Q: What chemical problem does this site pose?

A: The target, a chalcone isomerase domain-containing protein from Pseudoalteromonas, presents a strand whose backbone needs hydrogen-bond partners, beside greasy side chains and charged lysines. A minibinder has to suit all three. Every structure and change in binding here is computed, with no measurement to confirm it.

Q: The target sequence is: MYKRQGNYSAGTHPIKFKLTYLRDFEAKEIVKATNEQWEHLGKKGLADKYDSKLLSIWPDIKKGDSLTLITNEQGMSTFYHNDEKIGEINEPQFSSDFLAIWLDKKTSEPKLRKQLLGN

The starting binder is: MRVIVKLYHRLEYSEYLSEEDQREILERVEEILEEYATSYIIRVYPEEREEEGIEYDFMIEIYIIADDKGVLSELLKVASKYNLDVSIDLEI

This is the structural model for those sequences.
Amino acid sequence: MYKRQGNYSAGTHPIKFKLTYLRDFEAKEIVKATNEQWEHLGKKGLADKYDSKLLSIWPDIKKGDSLTLITNEQGMSTFYHNDEKIGEINEPQFSSDFLAIWLDKKTSEPKLRKQLLGN
Amino acid sequence: MRVIVKLYHRLEYSEYLSEEDQREILERVEEILEEYATSYIIRVYPEEREEEGIEYDFMIEIYIIADDKGVLSELLKVASKYNLDVSIDLEI
């Protein structure tokens, strides 16, 4: 046991973030749209950093499919397609940058948002 | 947008979420939804439950229709304040 007090890990919040798609998308379209949103948010260099990895993880999406990001307590990302694990990105900054696409008010530009939301 | 948000309090070492914190969370969640949502449904589960091997003593499940992304940001602030796990299911 090593004392229950010694096992306290403060404060890391896992996040489960599921995207349910209302139409078909090719993986390359999703990566392209992701990079366009990052550029819009002023987040430079992320395409160079993540494109190869994202293209290796993300499948083509059919209407009704989901793409789910689950973070662990350390902020590392695991992706699921529907209920199947499809890959990991073990950089805490990735989950923060990816979730900013959906949570930062700058991403409310209608045209780019419509592309990501499938209409 | 249509989104389902779940906020969970982990049950660790039998340290339950207090009734006062439960009320504060619900009050703040309702304030956020009244400000940001076009419509919403809140379901409150104050009983112990297990999900994916983790035990929780309190969960709120929120169905939201809203045009303003601020609803998500404000709910995440609630989760951070009360140390809640978060599940978001967004239709796109």
């Amino acid at each position: 046991m090593y004392k229950r007090q010694g096992n306290y890990s403060a404060g890391t919040h896992p996040i489960k973030f599921k995207l349910t798609y209302l139409r078909d998308f090719e993986a390359k379209e999703i990566v392209k749209a992701t990079n366009e949103q990052w550029e819009h948010l002023g987040k430079k260099g992320l395409a160079d950093k993540y494109d190869s990895k994202l293209l290796s993880i993300w499948p083509d999406i059919k209407k009704g499919d989901s793409l789910t990001l689950i973070t662990n307590e350390q902020g590392m990302s695991t992706f699921y397609h529907n209920d199947e694990k499809i890959g990991e990105i073990n950089e805490p900054q990735f989950s923060s940058d990816f979730l900013a696409i959906w949570l930062d008010k700058k991403t409310s530009e209608p045209k780019l948002r419509k592309q990501l939301l499938g209409n | 947008m249509r989104v389902i948000v779940k906020l969970y309090h982990r049950l660790e070492y039998s340290e339950y979420l207090s009734e006062e914190d439960q009320r504060e969370i619900l009050e703040r969640v309702e304030e956020i939804l009244e400000e940001y949502a076009t419509s919403y449904i809140i379901r409150v589960y104050p009983e112990e439950r297990e999900e994916e091997g983790i035990e929780y003593d309190f969960m709120i499940e929120i169905y939201i229709i809203a045009d303003d992304k601020g609803v998500l940001s404000e709910l995440l602030k609630v989760a951070s304040k009360y140390n809640l796990d978060v599940s978001i299911d967004l239709e796109i």

How do they meet?

A: Binder strand 5 pairs with the target strand from Lys16 to Thr20, while binder helix 2 lies against target Trp102 and Leu103. Substitutions are always in the binder, and the residues they contact are the target's.

Q: What do Lys77→Asp and Asp85→Asn do? Helix residue Lys77 has no stable partner, and strand residue Asp85 rests on target Pro14.

A: The variant ranks better and becomes the running best. Asn85 only grazes Pro14, but binder Asp77 and Glu74 both form salt bridges with target Lys105, so complementary charge probably helps.

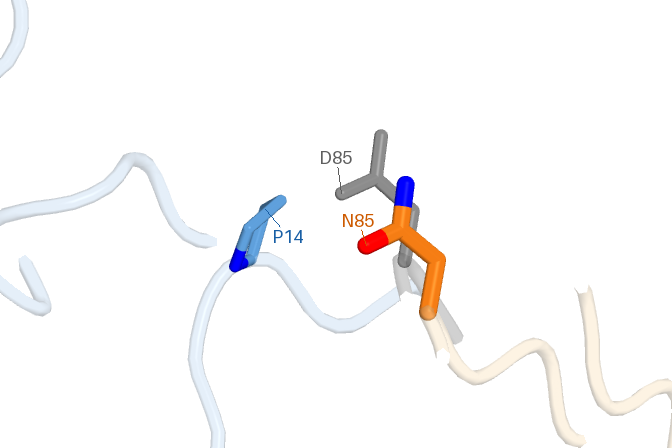
Asp85→Asn beside Pro14, with the old side chain gray, the new one orange and target residues blue. Here and below, any dashes link polar atoms that lie close in one sampled model; the discussion ignores those that don't recur across predictions.

Q: What about Glu74→Arg, Ser80→Glu, Leu90→Ile and Ile92→Thr? Glu74 pairs with Lys105, Ser80 is free, and Leu90 and Ile92 touch Leu19 and Trp102.

A: Predicted affinity decreases sharply. Arg74 loses the salt bridge, Ile90 trades Leu19 for Phe17, and Thr92 leaves Trp102. Both charge pairing and nonpolar packing may suffer.

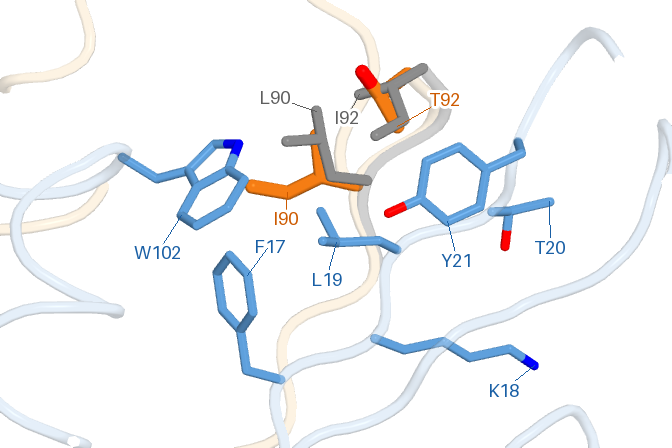
Leu90→Ile and Ile92→Thr with target Phe17, Leu19, Tyr21 and Trp102.

Q: And Glu12→Ala, Glu74→Asp, Glu91→Gln and Ile92→Phe? Loop residue Glu12 is free, Glu74 meets Lys105, Glu91 meets Leu22, and Ile92 meets Leu19, Tyr21 and Trp102.

A: Computed binding goes down. Asp74 keeps the salt bridge, Gln91 moves to Thr20, and Phe92 retains its neighbors. The binder shifts, perhaps to accommodate the ring.

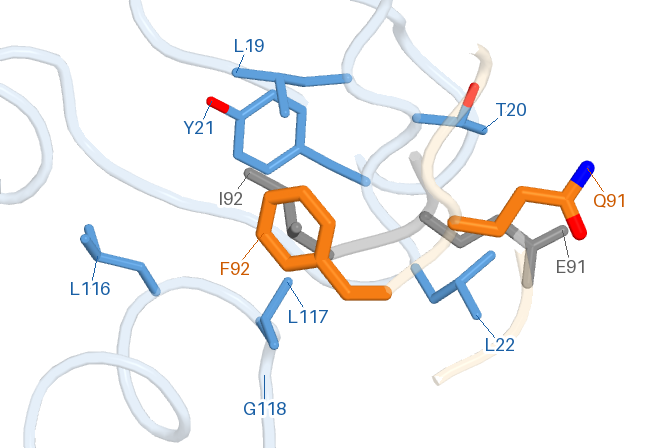
Ile92→Phe and Glu91→Gln beside target Leu19, Thr20, Tyr21 and Leu22.

Q: How do Glu74→Asp, Leu76→Met, Ile88→Val and Ile92→Lys fare? The old residues touch, respectively, Lys105, Leu103, Phe17 and the patch around Tyr21.

A: They rank worse. The binder docks differently and all four lose those contacts, with Lys92 just brushing Glu109. A charge plausibly suits that nonpolar patch poorly.

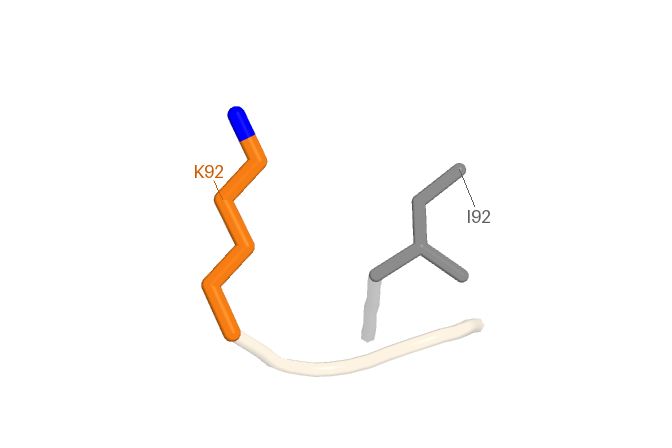
Ile92→Lys, with the old binder overlaid on the new pose.

Q: What follows Glu74→Pro and Glu91→Pro, which remove the partners of Lys105 and Leu22?

A: The variant ranks far worse, and no reliable arrangement emerges. Proline lacks an amide hydrogen and restricts the backbone, so it may disturb both helix and strand.

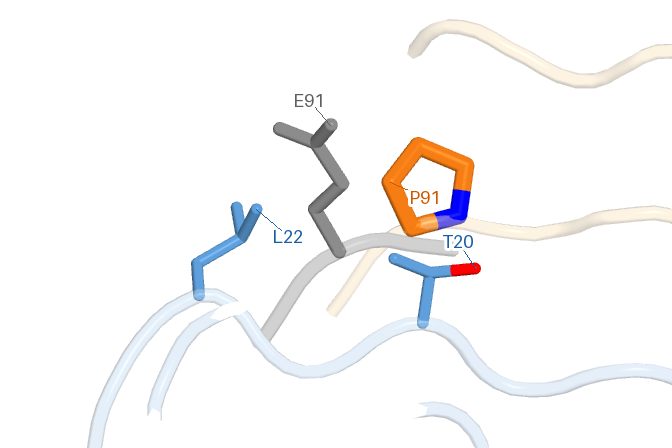
Glu91→Pro with target Thr20 and Leu22.

Q: What of Ser73→Glu and Ile88→Glu? Ser73 touches Lys105, while Ile88 touches Phe17 and bonds to the backbone of Lys16 and Lys18.

A: The ranking is about the same, so the running best stays. Yet the binder sits differently and neither glutamate finds a lasting partner. The contacts do not explain the tie.

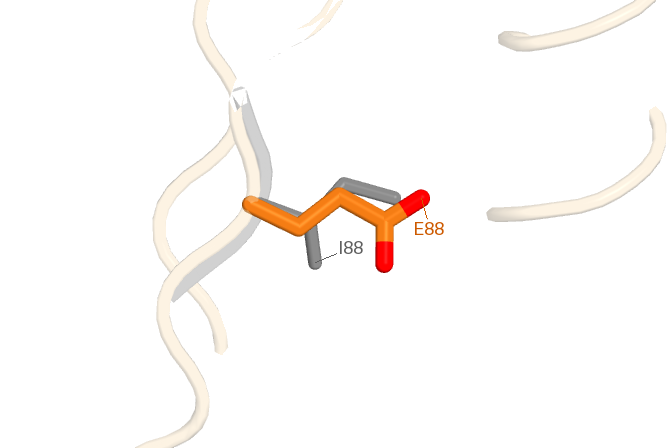
Ile88→Glu, with the old binder superimposed on the new pose.

Q: Suppose Leu90→Ile comes with Ile92→Phe, where both old residues contact Leu19 and Trp102?

A: Predicted affinity decreases. Those contacts survive a shift of the binder, and Ile90 adds Phe17. Shape may matter more than greasiness, though neither substitution is isolated.

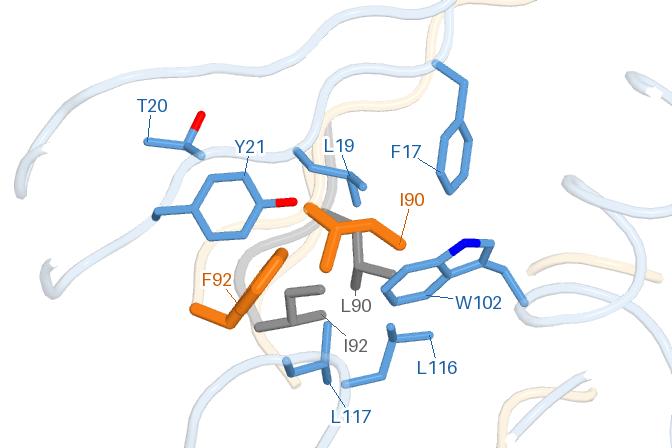
Ile92→Phe and Leu90→Ile, overlaid near target Phe17, Leu19, Tyr21 and Trp102.

Q: And Glu12→Ile with Glu74→Leu, replacing a free residue and a partner of Lys105?

A: Computed binding hardly changes, and neither is kept. Both lack steady contacts, and binder Lys69 loses its hydrogen bond to target Ile101. The Glu74 salt bridge appears dispensable here.

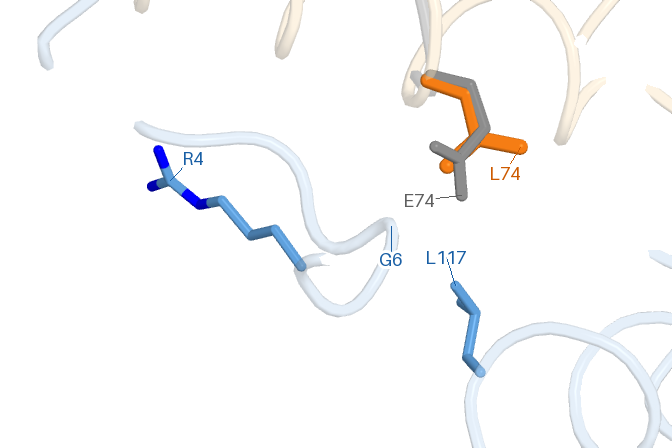
Glu74→Leu in an overlay with target Arg4, Gly6 and Leu117.

Q: What about Asp67→Glu, Lys69→Tyr, Gly70→Arg and Ile92→Val? Asp67 and Gly70 are free, Lys69 bonds to Ile101, and Ile92 touches Leu19, Tyr21 and Trp102.

A: Predicted affinity increases, and all four join the running best. Glu67 pairs with Lys114, Tyr69 lies against Trp102 and Arg113, and Arg70 reaches Ser108. Val92 exchanges Trp102 for Leu117 and adds a backbone bond to Leu22. The broader interface probably helps, but the credit cannot be divided.

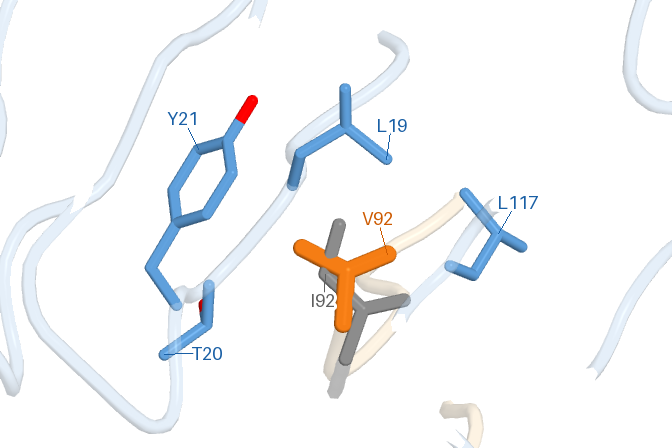
Ile92→Val with target Leu19, Thr20, Tyr21 and Leu117.

Q: How do Leu72→Val and Leu76→Glu fare? Both helix leucines touch Leu103, and Leu76 also meets Tyr8.

A: Computed binding goes down steeply. The binder relocates and both positions lose contact, plausibly because a carboxylate is costly to bury against leucine.

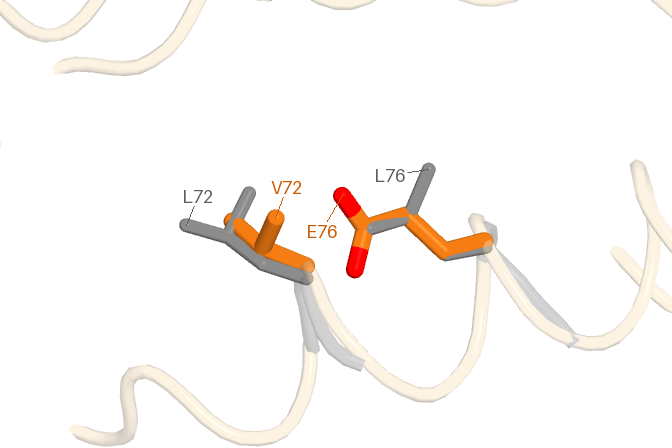
Leu76→Glu and Leu72→Val, with the old binder overlaid on the new pose.

Q: And Asp68→Phe, Leu76→Arg, Asp89→Leu and Leu90→Glu? Asp68 skims Ser108, Leu76 covers Leu103, Asp89 bonds with Lys18 and Thr20, and Leu90 meets Leu19 and Trp102.

A: These rank far worse. In a different arrangement, none holds a contact. Charging two nonpolar positions while removing a salt bridge is the likely trouble.

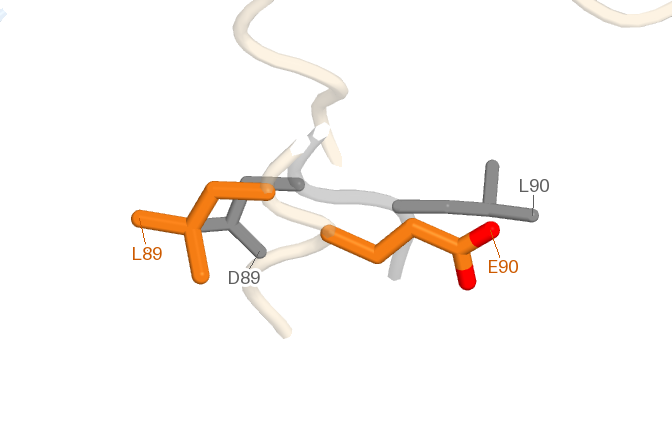
Leu90→Glu and Asp89→Leu, with the old binder superimposed on the new pose.

Q: What comes of Glu67→Lys, Leu72→Pro, Leu76→Gln and Asn85→His? Glu67 pairs with Lys114, the leucines touch Leu103, and Asn85 touches Pro14.

A: There is a large decrease in predicted affinity. His85 keeps Pro14, but the salt bridge and both Leu103 contacts vanish. Proline may also distort the helix.

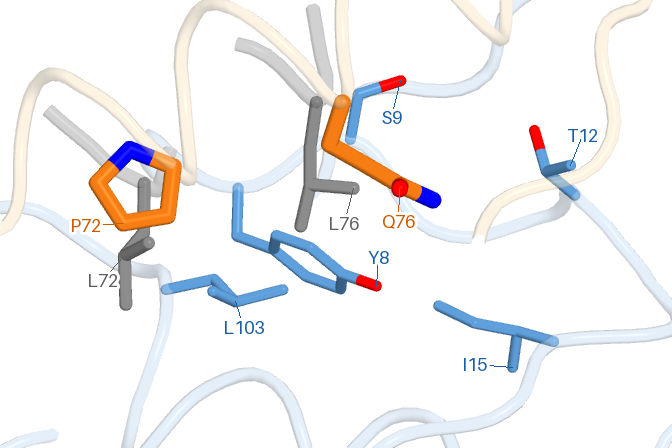
Leu76→Gln and Leu72→Pro with target Tyr8, Thr12, Ile15 and Leu103.

Q: What about Tyr69→Asp and Val86→Trp? Tyr69 meets Trp102 and Arg113, while Val86, on the strand, meets Thr12 and Ile15.

A: The ranking holds level, and neither is adopted. Asp69 leaves Trp102 but forms a salt bridge with Arg113, and Trp86 reaches Phe17, Leu99 and Leu103. Gains and losses may cancel.

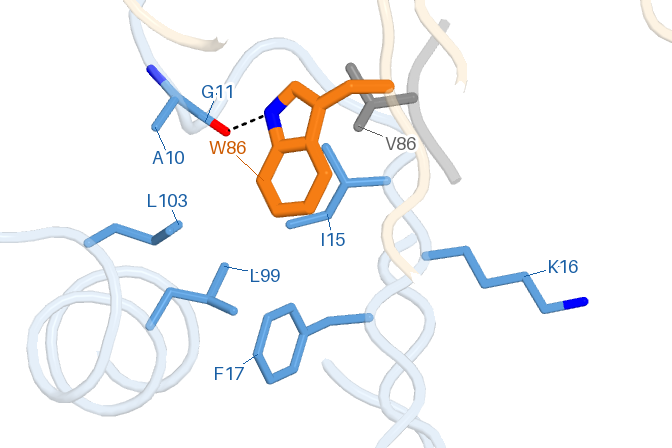
Val86→Trp among target Ile15, Phe17, Leu99 and Leu103.

Q: And Leu90→Ile with Glu91→Leu? Leu90 touches Leu19 and Trp102, and Glu91 touches Leu22.

A: Computed binding goes down. Ile90 adds Phe17, Leu91 turns to Thr20, and binder Val92 loses its backbone bond to Leu22, suggesting poorer pairing at the strand's end.

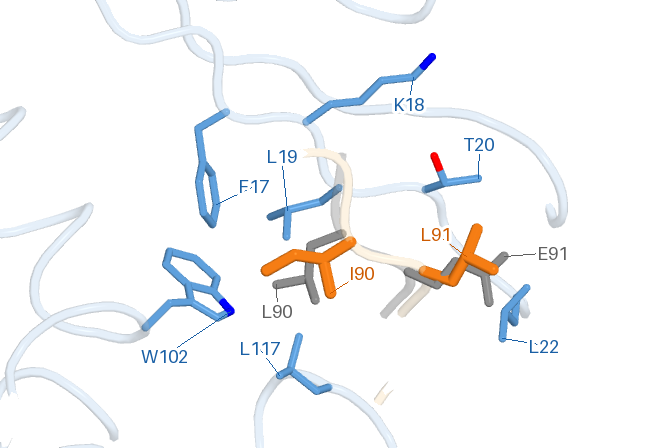
Leu90→Ile and Glu91→Leu with target Phe17, Leu19, Thr20, Leu22 and Trp102.

Q: What does Arg28→Asn do, at a helix 1 position without steady target contact?

A: Predicted affinity is essentially unchanged, and Arg28 stays. Asn28 finds no partner either, which probably explains the indifference.

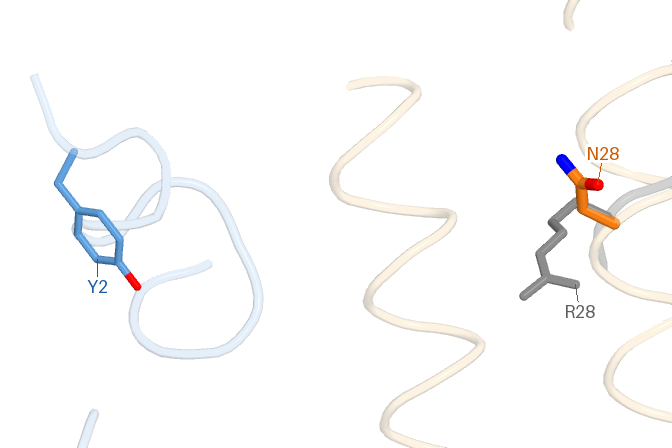
Arg28→Asn with target Tyr2.

Q: And Leu76→Val, where the leucine touches Tyr8 and Leu103?

A: It ranks better and is carried forward. Val76 keeps Leu103 but leaves Tyr8, and the binder shifts so that its Ser73 meets Leu103 in place of its Leu72. A smaller nonpolar side chain may let the helix settle more comfortably.

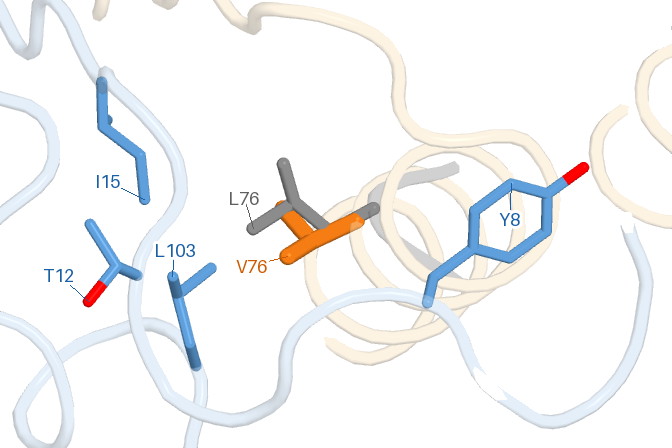
Leu76→Val with target Tyr8, Thr12, Ile15 and Leu103.

Q: What about Leu90→Trp, at the position against Leu19 and Trp102?

A: Computed binding goes down a long way. Trp90 adds Phe17 and Leu117, but binder Tyr69 loses Trp102 and binder Arg70 loses Ser108. The bulky ring probably crowds the helix away.

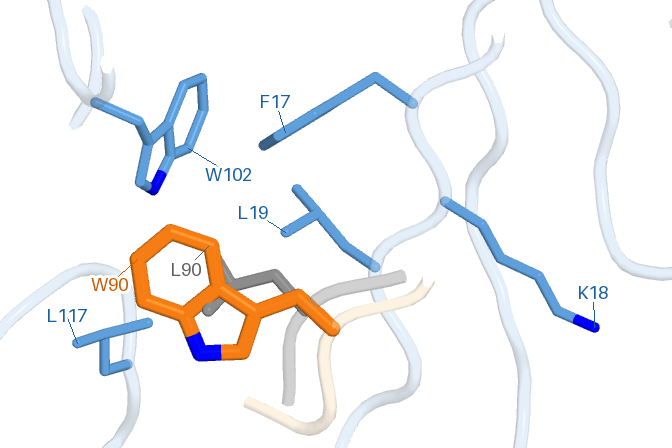
Leu90→Trp among target Phe17, Leu19, Trp102 and Leu117.

Q: How do Arg70→Asn, Leu72→Glu, Ser73→His and Leu84→Val fare? Arg70 touches Ser108, Ser73 touches Leu103 and Lys105, and the leucines graze Leu103 and His13, respectively.

A: The variant ranks far worse. The binder docks another way and all four lose contact. Added charge and bulk near Leu103 could be responsible.

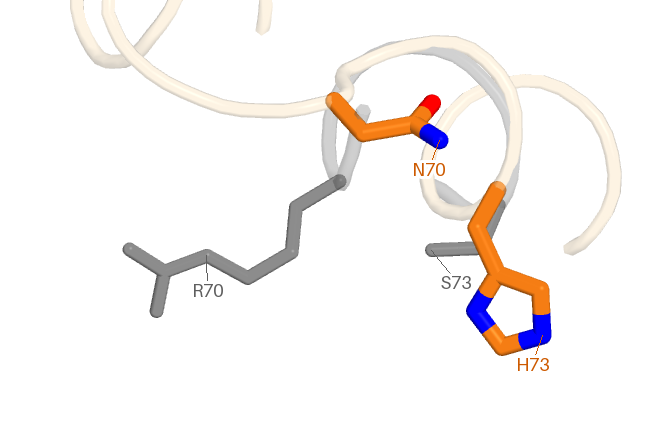
Ser73→His and Arg70→Asn, with the old binder overlaid on the new pose.

Q: And Tyr69→Phe with Val92→Ile? Tyr69 meets Trp102 and Arg113, and Val92 meets Leu19 and Tyr21.

A: Predicted affinity stays about level, so neither is kept. Phe69 retains both partners, suggesting the hydroxyl is unnecessary. Ile92 gains Trp102 but loses the backbone bond to Leu22.

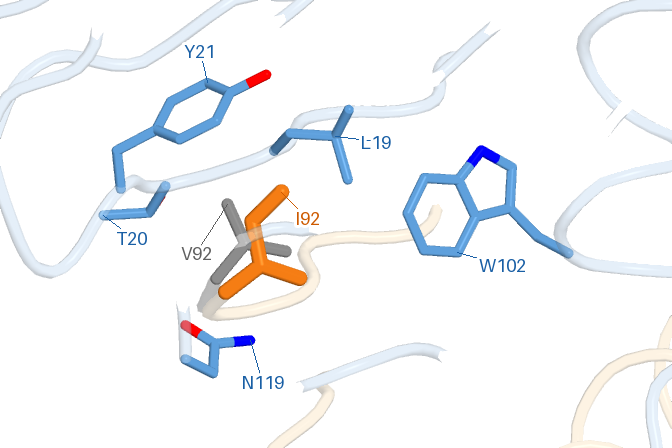
Val92→Ile with target Leu19, Thr20, Tyr21 and Trp102.

Q: Which design is best overall?

A: The one combining Asp67→Glu, Lys69→Tyr, Gly70→Arg, Leu76→Val, Lys77→Asp, Asp85→Asn and Ile92→Val. It ranks far better than the start, with a confidently predicted interface.

Its sequence is: MRVIVKLYHRLEYSEYLSEEDQREILERVEEILEEYATSYIIRVYPEEREEEGIEYDFMIEIYIIAEDYRVLSELVDVASKYNLNVSIDLEV

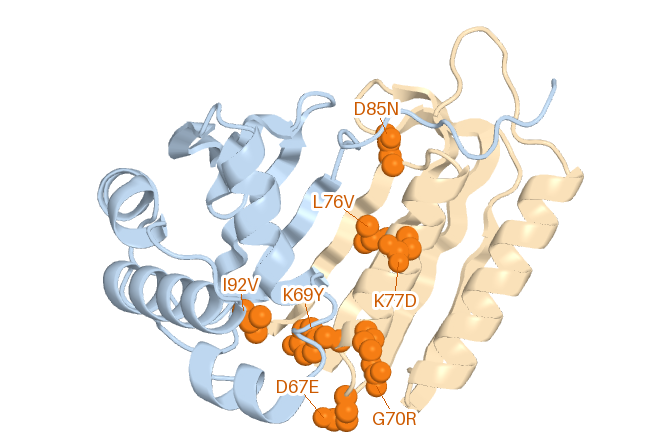
The final complex, with the target pale blue, the binder pale orange and side chains that differ from the start as orange spheres.

Q: What does this target want from a binder?

A: The predictions favor a strand whose residues 86, 88, 90 and 92 pair with the target backbone from Lys16 to Leu22. They favor leucine at binder position 90 against target Leu19 and Trp102, and valine or isoleucine at 92 against Leu19 and Tyr21. On the helix, a small nonpolar residue at 76 suits target Leu103, and an aromatic at 69 suits Trp102 and Arg113, though it is not the only option. Binder acids at 77 and 89 complement target Lys105 and Lys18.

The clearest thing to avoid is tryptophan at 90. On the evidence of combined substitutions, the predictions also disfavor isoleucine at 90, phenylalanine at 92, polar or charged residues at 76, 90 and 92, and proline in the contacting helix or strand.